The target is the flagellar protein FliJ from Sphingomonadales, or possibly one domain of it.

Target sequence: MKTPYDGAMRVQQREIDDVRVAISVQVSQLVQIENNRAEVEAAMEREARIAAGDILFSSHAYVERMCAQRARLREDQAVVDAQLGRLRNKAMAAYSSFKAIESAADSFRTEAERARENAEQAQLDDRSATAFALGRGPVRRRSP

Starting minibinder sequence: MDKEIQKLREKANKLLDKVNKLSEKVEKSTDGKEKFKLAIKAAQTILELIDTAEEILEKQRKLN

Computed backbone of the complex, before any changes:
């Protein structure tokens, strides 16, 4: 059954889809940043083991570069975390709007169904009354 | 009304509560690795909430 809320529900559907896509992109970025961070941490752990075993093979420039990379990844993570926070707030607002619209559409359908059932029952009563007056048996189950 | 839709609404309410709790943990976390894991979990929970909302919409379309 169509409701006066069908247009609003389509708009809400598109908003939800947009937020889903945006969140999925940010999650993929966070996973990639974490993978890169894990690689840098592993590289630094390997360098620390080498330095502990033989200080002559330690590379200050390499360690400094790895520390700089780690710092950049932390900055990137902070940016993506902030963006995901904004998208989370947008998703919660979109869900609240969806819930309000869905509830209104459901109430409309429920009331329309009651009105139809009432009209159908009244029509059945009229058919029975008409059939009785004309001497015809209506198609019904209450005659046994 | 529809028992399937009511179950989905209850699921959505639980997911919403979980999102709020995870979001608080993300804000309070000072450990970068813990914060990363919580942020991903919060985002995945939001995706589940959105999927649940779309399932409600799909089932309501079938009632029409």
């Amino acid at each position: 059954m169509k409701t006066p809320y069908d247009g609003a529900m389509r708009v809400q559907q598109r908003e939800i889809d947009d937020v889903r896509v945006a969140i999925s992109v940010q999650v993929s970025q966070l996973v990639q940043i974490e993978n890169n961070r894990a690689e840098v941490e592993a590289a630094m752990e390997r360098e620390a083991r080498i330095a502990a075993g033989d200080i002559l093979f330690s590379s200050h420039a390499y360690v400094e570069r790895m520390c700089a990379q780690r710092a950049r990844l932390r900055e990137d993570q902070a940016v993506v975390d902030a963006q995901l926070g904004r998208l989370r707030n947008k998703a919660m607002a979109a869900y609240s709007s969806f819930k309000a619209i869905e509830s209104a559409a459901d109430s409309f359908r429920t009331e329309a169904e009651r009105a139809r059932e009432n009209a159908e029952q009244a029509q059945l009563d009229d058919r029975s009354a008409t059939a009785f007056a004309l001497g015809r048996g209506p198609v019904r189950r209450r005659s046994p | 009304m529809d028992k399937e839709i009511q179950k989905l609404r209850e699921k959505a309410n639980k997911l919403l509560d979980k999102v709020n709790k995870l979001s608080e943990k993300v804000e309070k976390s000072t450990d970068g690795k813990e914060k990363f894991k919580l942020a991903i979990k919060a985002a995945q929970t939001i995706l589940e909430l959105i999927d649940t909302a779309e399932e409600i919409l799909e089932k309501q379309r079938k009632l029409n």

The structures here are computed rather than measured, so every effect on binding is a prediction.

## Mutant 1: positions 20 and 50

Quick sanity check on Asn20Thr plus Ile50Glu in the binder: gain, loss, or wash?

Result: A predicted loss. In the parent, the best design so far, Asn20 grazes target Met92 and Ile50 rests against target Ile16 and Arg20. The mutant cannot be placed reliably on the target. A charge beside Ile16 may be costly, but neither replacement is tested alone.

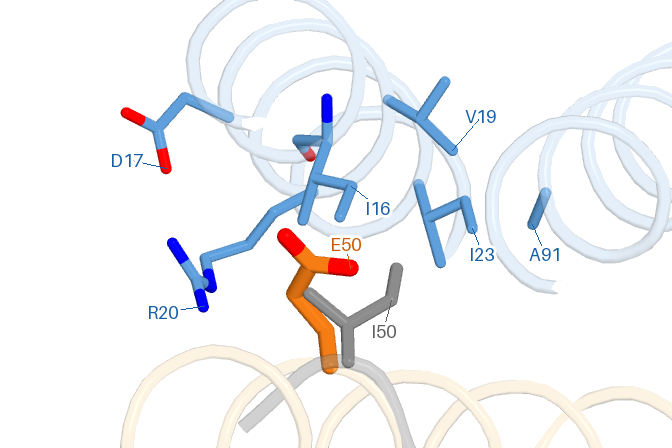
Ile50Glu, overlaid on the parent's pose near target Ile16 and Arg20, with the old side chain gray, the new one orange and target residues blue. The close-ups each come from a single predicted structure, whose polar contacts are dashed; the description keeps to bonds found in a majority of the models.

## Mutant 2: positions 36 and 61

Consider Phe36Leu with Arg61Lys. Does the pair raise, lower, or preserve binding?

Result: Raises it, by prediction, so this becomes the parent. Leu36 keeps phenylalanine's contacts with target Leu30, Glu34 and Gln77 and adds Ile33, while binder Ile40 gains target Val31. Lys61, like the arginine, only brushes target Gln13. Leucine may fit more snugly, though the credit belongs to the pair.

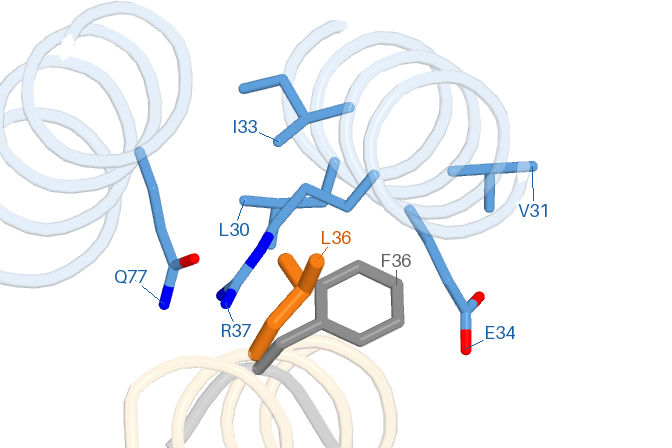
Phe36Leu beside target Leu30, Ile33, Glu34 and Gln77.

## Mutant 3: position 40

If Ile40Val were made, would you expect a stronger or weaker binder?

Result: Weaker, as modeled. Ile40, on the binder's second helix, meets target Leu30, Val31 and Glu34. With valine, one carbon shorter, the binding pose is uncertain. This patch probably needs isoleucine's reach.

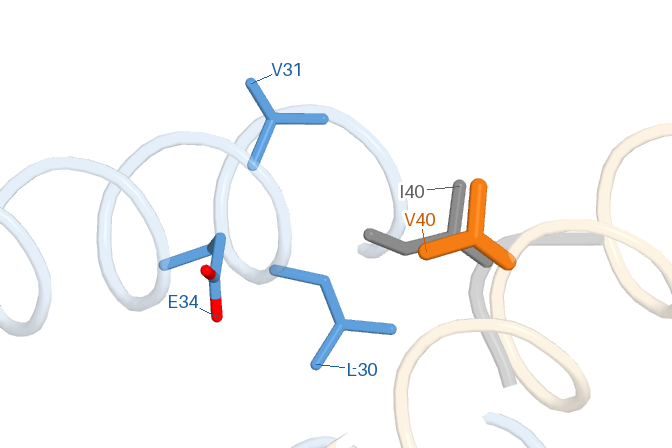
Ile40Val near target Leu30, Val31 and Glu34.

## Mutant 4: position 49

Relative to the parent, would Leu49Pro be expected to raise or lower binding?

Result: Lower it, most likely. Leu49 lies against target Met92 and Tyr95, whereas proline holds no consistent contact. Binder Asn13 and Val19 also lose contacts, although Leu16 gains one. Proline lacks the backbone NH that helices use for hydrogen bonding, so it may also distort the second helix.

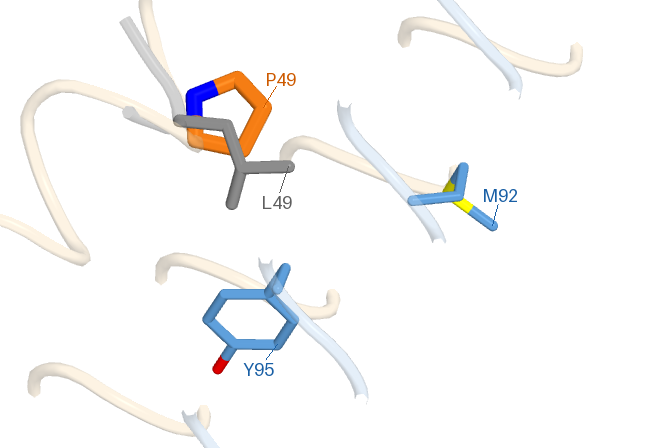
Leu49Pro beside target Met92 and Tyr95.

## Mutant 5: position 13

Is Asn13Gly a gain, a loss, or a wash?

Result: A computed loss. Asn13, on the binder's first helix, hydrogen-bonds to target Lys99, and glycine has no side chain to do so. Glycine's flexibility may also loosen the helix.

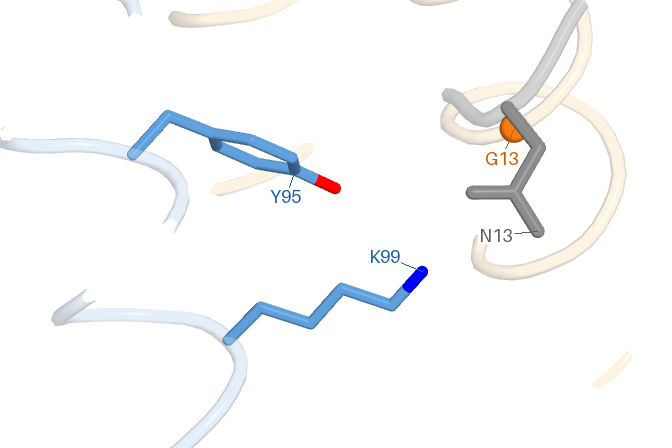
Asn13Gly near target Tyr95 and Lys99.

## Mutant 6: position 42

Consider Ala42Trp. Does it raise, lower, or preserve binding?

Result: Raises it in the prediction, and the tryptophan is carried forward. Ala42 has no lasting contact with the target, but Trp42 reaches its Leu84 and Arg88. The broad ring probably covers surface that alanine leaves open, outweighing binder Ile56's lost contact with target Glu102.

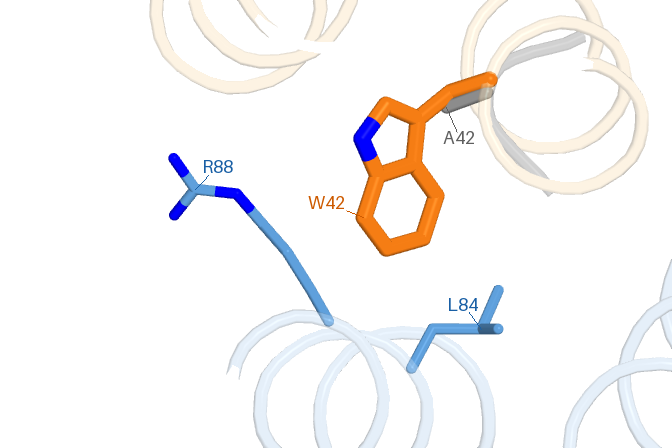
Ala42Trp beside target Leu84 and Arg88.

## Mutant 7: position 16

Would Leu16Ile make a stronger or weaker binder?

Result: Weaker, by prediction. Ile16 sits more firmly against target Met92 and Tyr95 than leucine does. However, binder Val19 loses target Met92, and binder Gly32 loses its backbone hydrogen bond to target Gln77. Branching close to the backbone may shift how the helices sit.

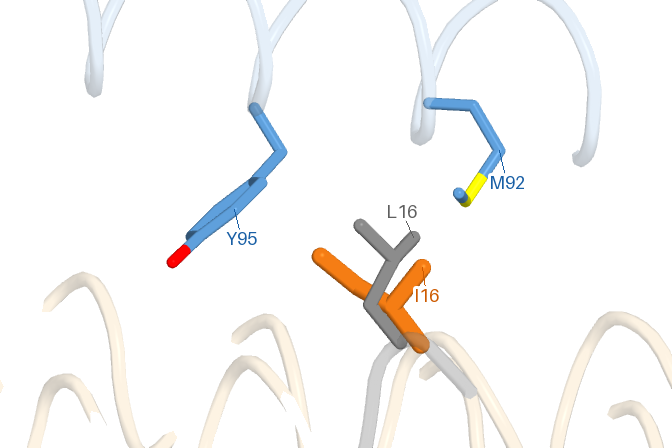
Leu16Ile beside target Met92 and Tyr95.

## Mutant 8: positions 26 and 46

Would Val26Ile with Ile46Phe be expected to raise or lower binding?

Result: Raise it, most likely, and both join the parent. Ile26 reaches target Arg88, which valine misses. Where Ile46 skims target Ile23 and Ala91, Phe46 presses against both, plus Met92 and Tyr95. Binder Trp42 trades target Leu84 for Met92. Added nonpolar contact plausibly helps, but each replacement's share is unknown.

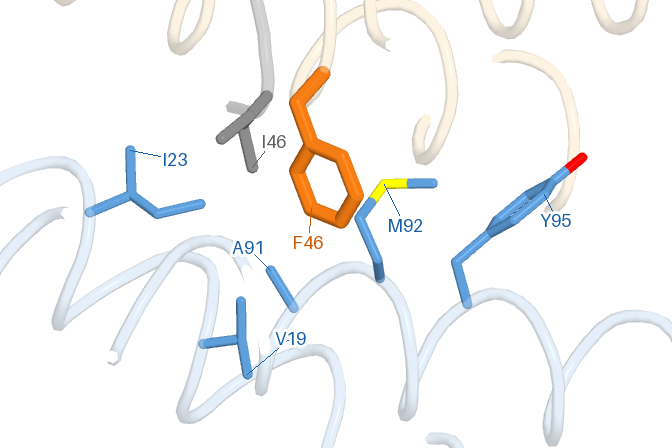
Ile46Phe among target Ile23, Ala91, Met92 and Tyr95.

## Mutant 9: positions 36 and 46

Quick check on Leu36Ile plus Phe46Met: gain, loss, or wash?

Result: A predicted loss. Ile36 keeps target Glu34 and picks up Gln77 but lets go of Leu30. Met46 retains target Ile23, Ala91 and Met92 but not Tyr95. Binder Val19 and Trp42 both lose target Met92. Contacts form elsewhere, and either replacement could be responsible for the decline.

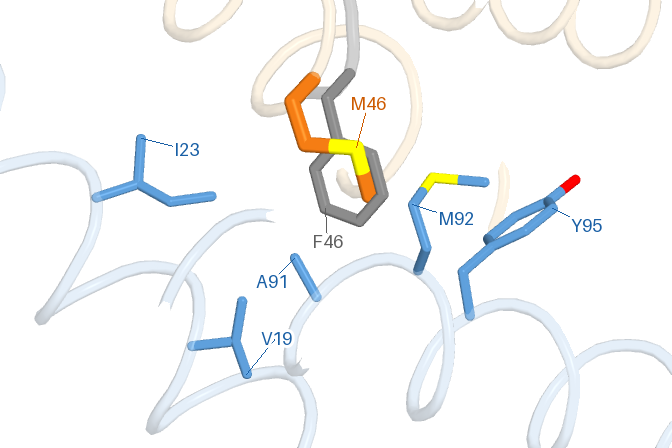
Phe46Met near target Ile23, Ala91, Met92 and Tyr95.

## Mutant 10: positions 20 and 46

Consider Asn20Leu with Phe46Ile. Does the pair raise, lower, or preserve binding?

Result: Lowers it sharply, as modeled. Binder position 20 swaps a faint contact with target Met92 for one with Arg88. Ile46 keeps target Ile23 and adds Arg88 but gives up Ala91, Met92 and Tyr95. Binder Ile26 also loses target Arg88. The drop cannot be pinned on either replacement alone.

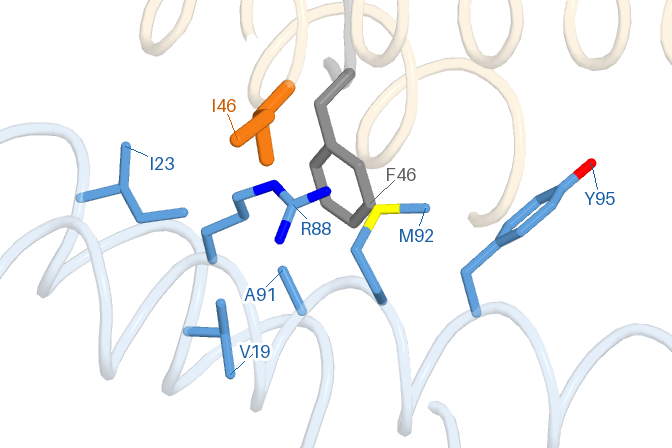
Phe46Ile near target Ile23, Arg88, Met92 and Tyr95.

## Mutant 11: position 17

If Asp17Glu were made, would the binder be stronger or weaker?

Result: Neither; predicted binding is comparable, and the parent stays. Both side chains are acidic, and neither engages the target consistently from this spot on the first helix.

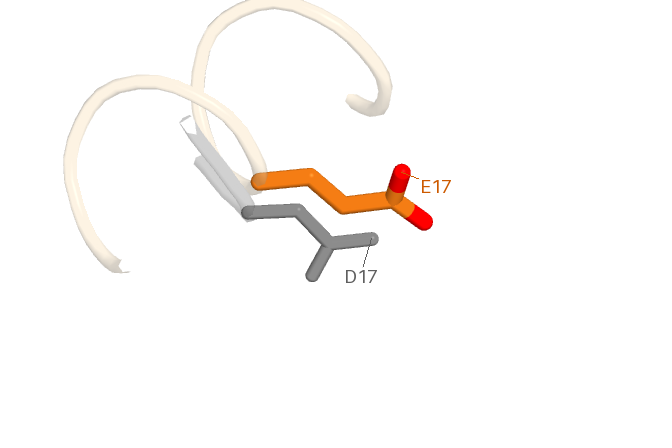
Asp17Glu, with no target residue close enough to draw.

## Mutant 12: position 39

Relative to the parent, would Ala39Asn be expected to raise or lower binding?

Result: Raise it, most likely, making this the new parent. Ala39 only grazes target Leu30 and Leu84. Asn39 nestles against Leu84 and hydrogen-bonds to target Asp81 and Arg88. An amide both donates and accepts hydrogen bonds, which probably suits these oppositely charged partners. Binder Ile40 and Ala43 also gain target Val27.

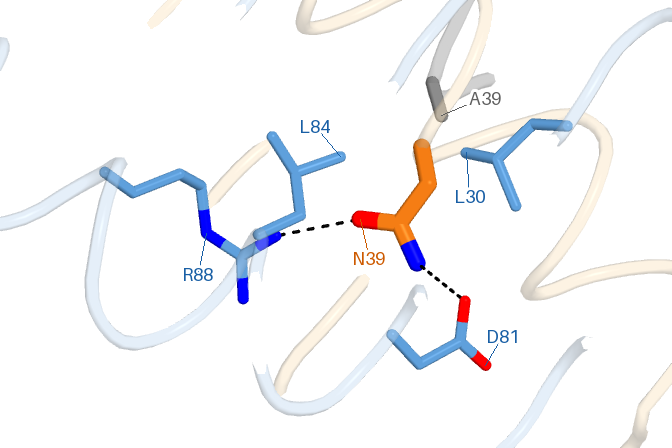
Ala39Asn among target Asp81, Leu84 and Arg88.

## Mutant 13: positions 46 and 53

Phe46Ala plus Ala53Gln: gain, loss, or wash?

Result: A predicted wash, so neither is kept. Ala46 abandons the ring's broad nonpolar patch, leaving a slight touch on target Ile23. Gln53 keeps alanine's contact with target Phe98, adds Lys99, and hydrogen-bonds to Tyr95 and Glu102. These gains may offset the lost ring.

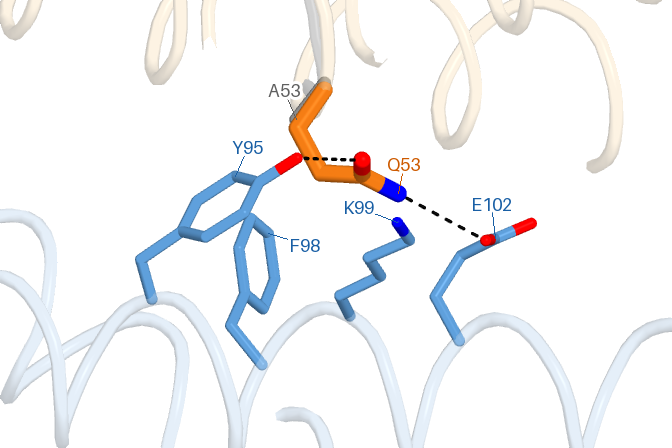
Ala53Gln near target Tyr95, Phe98, Lys99 and Glu102.

## Mutant 14: position 54

Consider Glu54Met. Does it raise, lower, or preserve binding?

Result: Preserves it in the prediction, and Glu54 stays. Glutamate forms a salt bridge with target Arg20 but sits near the like-charged Asp17. Methionine drops both interactions and leans on target Gln13 and Phe98, apparently an even trade.

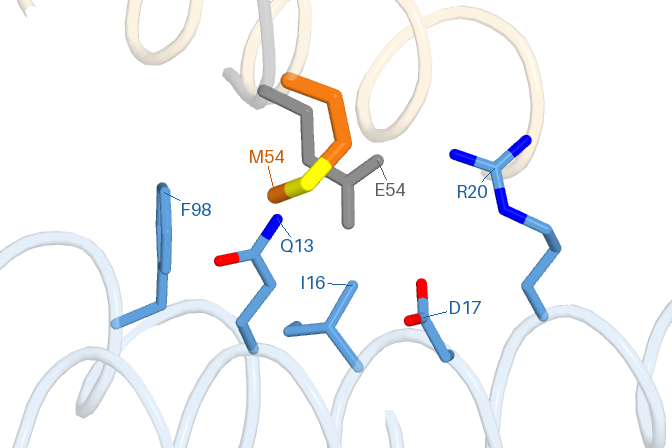
Glu54Met near target Gln13, Asp17, Arg20 and Phe98.

## Mutant 15: position 27

Would Glu27Asp give a stronger or weaker binder?

Result: Neither, as modeled, so it is not adopted. Asp27 forms a salt bridge with target Arg88 that glutamate lacks, while binder Ile40 loses target Val27 and Glu34. The changes may cancel, or the bridge may simply be worth little.

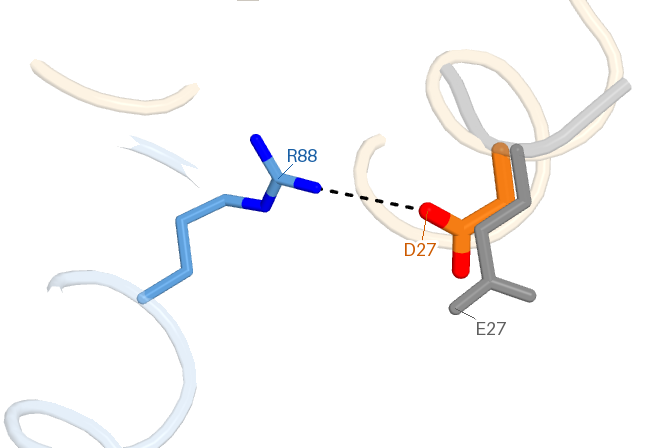
Glu27Asp beside target Arg88.

## Mutant 16: position 53

Would Ala53Ser be expected to raise or lower binding?

Result: Neither; binding likely stays about level, and alanine remains. Serine keeps the contact with target Phe98 and hydrogen-bonds to Tyr95, while binder Ile40 and Phe46 shed some contacts. The new bond may only repay the cost of taking a hydroxyl out of water.

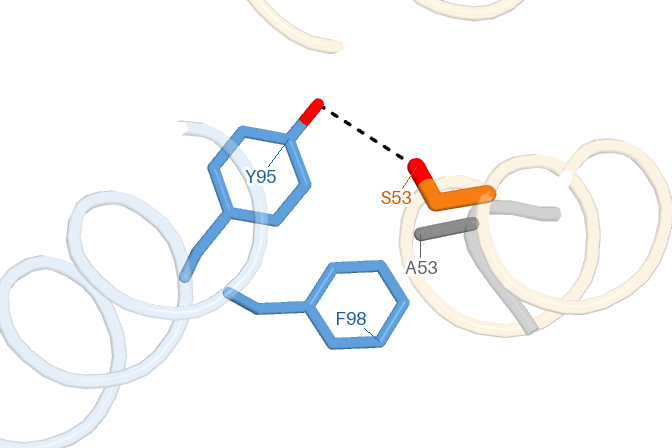
Ala53Ser beside target Tyr95 and Phe98.

## Mutant 17: positions 46 and 56

Quick check on Phe46Ile plus Ile56Arg: gain, loss, or wash?

Result: A computed wash, leaving the parent in place. Of the ring's target contacts, Ile46 keeps only Ile23. Arg56 turns a faint contact with target Glu102 into a salt bridge, but approaches the positive Lys99, and binder Arg9 and Gln60 lose their bonds to Glu102. Phe46Ile is tolerated here, so mutant 10's predicted drop probably depends on Asn20Leu or on that earlier parent.

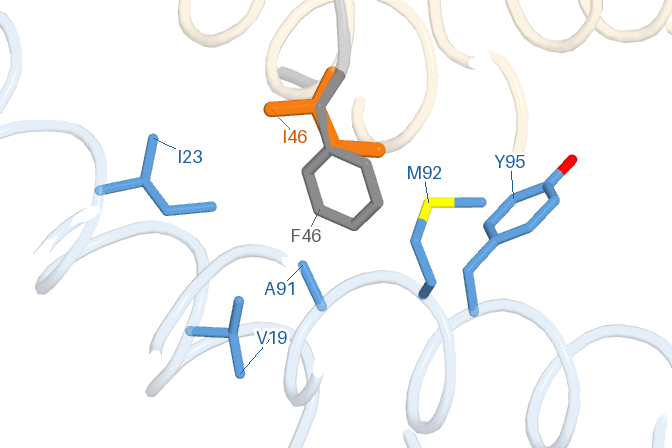
Phe46Ile near target Val19, Ile23, Ala91, Met92 and Tyr95.

## Mutant 18: positions 57 and 61

Consider Leu57Val with Lys61Phe. Does the pair raise, lower, or preserve binding?

Result: Preserves it, by prediction, and neither is kept. Val57 retains target Met9 and Phe98 and trades Gln13 for Glu102. Phe61 reaches target Asp6, Met9 and Ala105, where lysine just brushes Gln13. Binder Gln60 loses its hydrogen bond to target Glu102, which may offset the added packing.

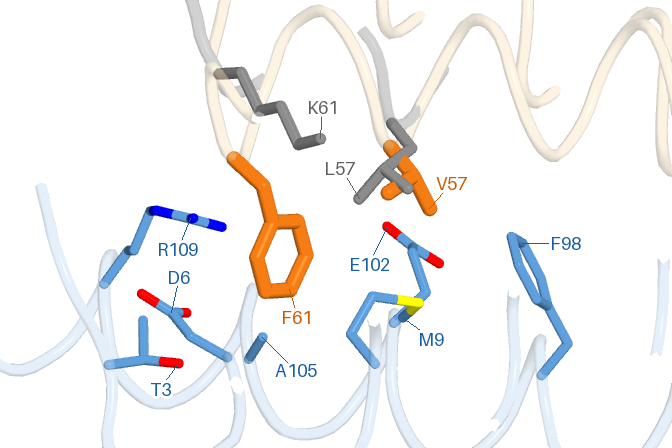
Leu57Val and Lys61Phe near target Asp6, Met9, Phe98, Glu102 and Ala105.

## Mutant 19: position 42

If Trp42Ile were made, would you expect a stronger or weaker binder?

Result: Much weaker, as modeled, so tryptophan stays. Trp42 spans target Ile23, Arg88 and Met92, while isoleucine scarcely reaches Arg88. Binder Val19, Ile26 and Ile40 lose contacts too. Like alanine, isoleucine seems too small for this site.

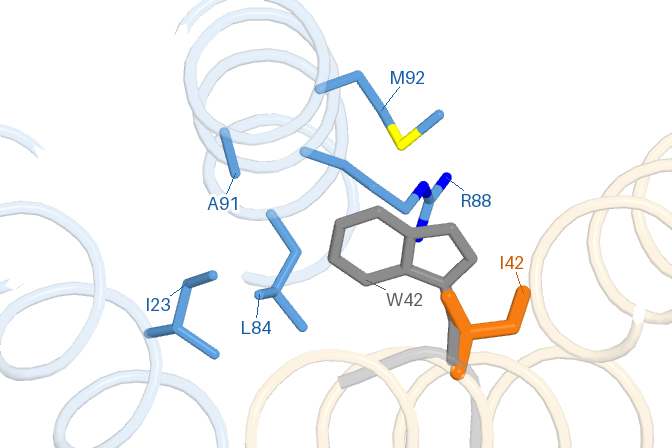
Trp42Ile near target Ile23, Arg88 and Met92.

## What the predictions favor

The best design is mutant 12, carrying Val26Ile, Phe36Leu, Ala39Asn, Ala42Trp, Ile46Phe and Arg61Lys. It is predicted to bind far better than the starting design, with a confidently modeled interface.

Final sequence: MDKEIQKLREKANKLLDKVNKLSEKIEKSTDGKEKLKLNIKWAQTFLELIDTAEEILEKQKKLN

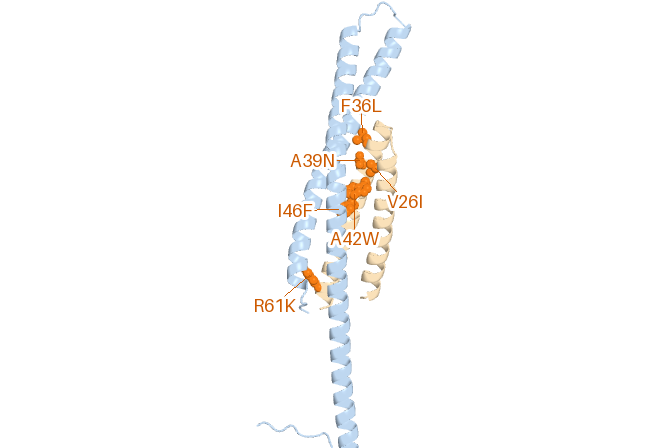
The final complex, with the target pale blue, the binder pale orange and side chains that differ from the start as orange spheres.

The predictions favor a binder whose second helix lays a nonpolar stripe along FliJ. Replacements made alone give the clearest guidance: a large aromatic at binder position 42 against target Ile23, Arg88 and Met92; an amide at 39 between target Asp81 and Arg88; isoleucine at 40 against target Leu30 and Val31; and leucine at 49 against target Tyr95.

Paired replacements support, less firmly, binder Leu36, Ile26, Phe46 and Ile50. Phe46 covers the target's patch around Ala91 and Tyr95, though some combinations fare as well without it. Around this stripe, binder Arg9 and Gln60 bond to target Glu102 and Asp106, and binder Asp51 and Glu54 pair with target Arg20.

The predictions argue against smaller side chains at binder positions 40 and 42, proline at 49, glycine at 13 and isoleucine at 16. Both mutants that replace binder Asn20 also fare worse, though each carries a second change. Binder positions 17, 27, 53 and 54 tolerate the replacements tried, but their new contacts, where any form, bring no clear predicted gain.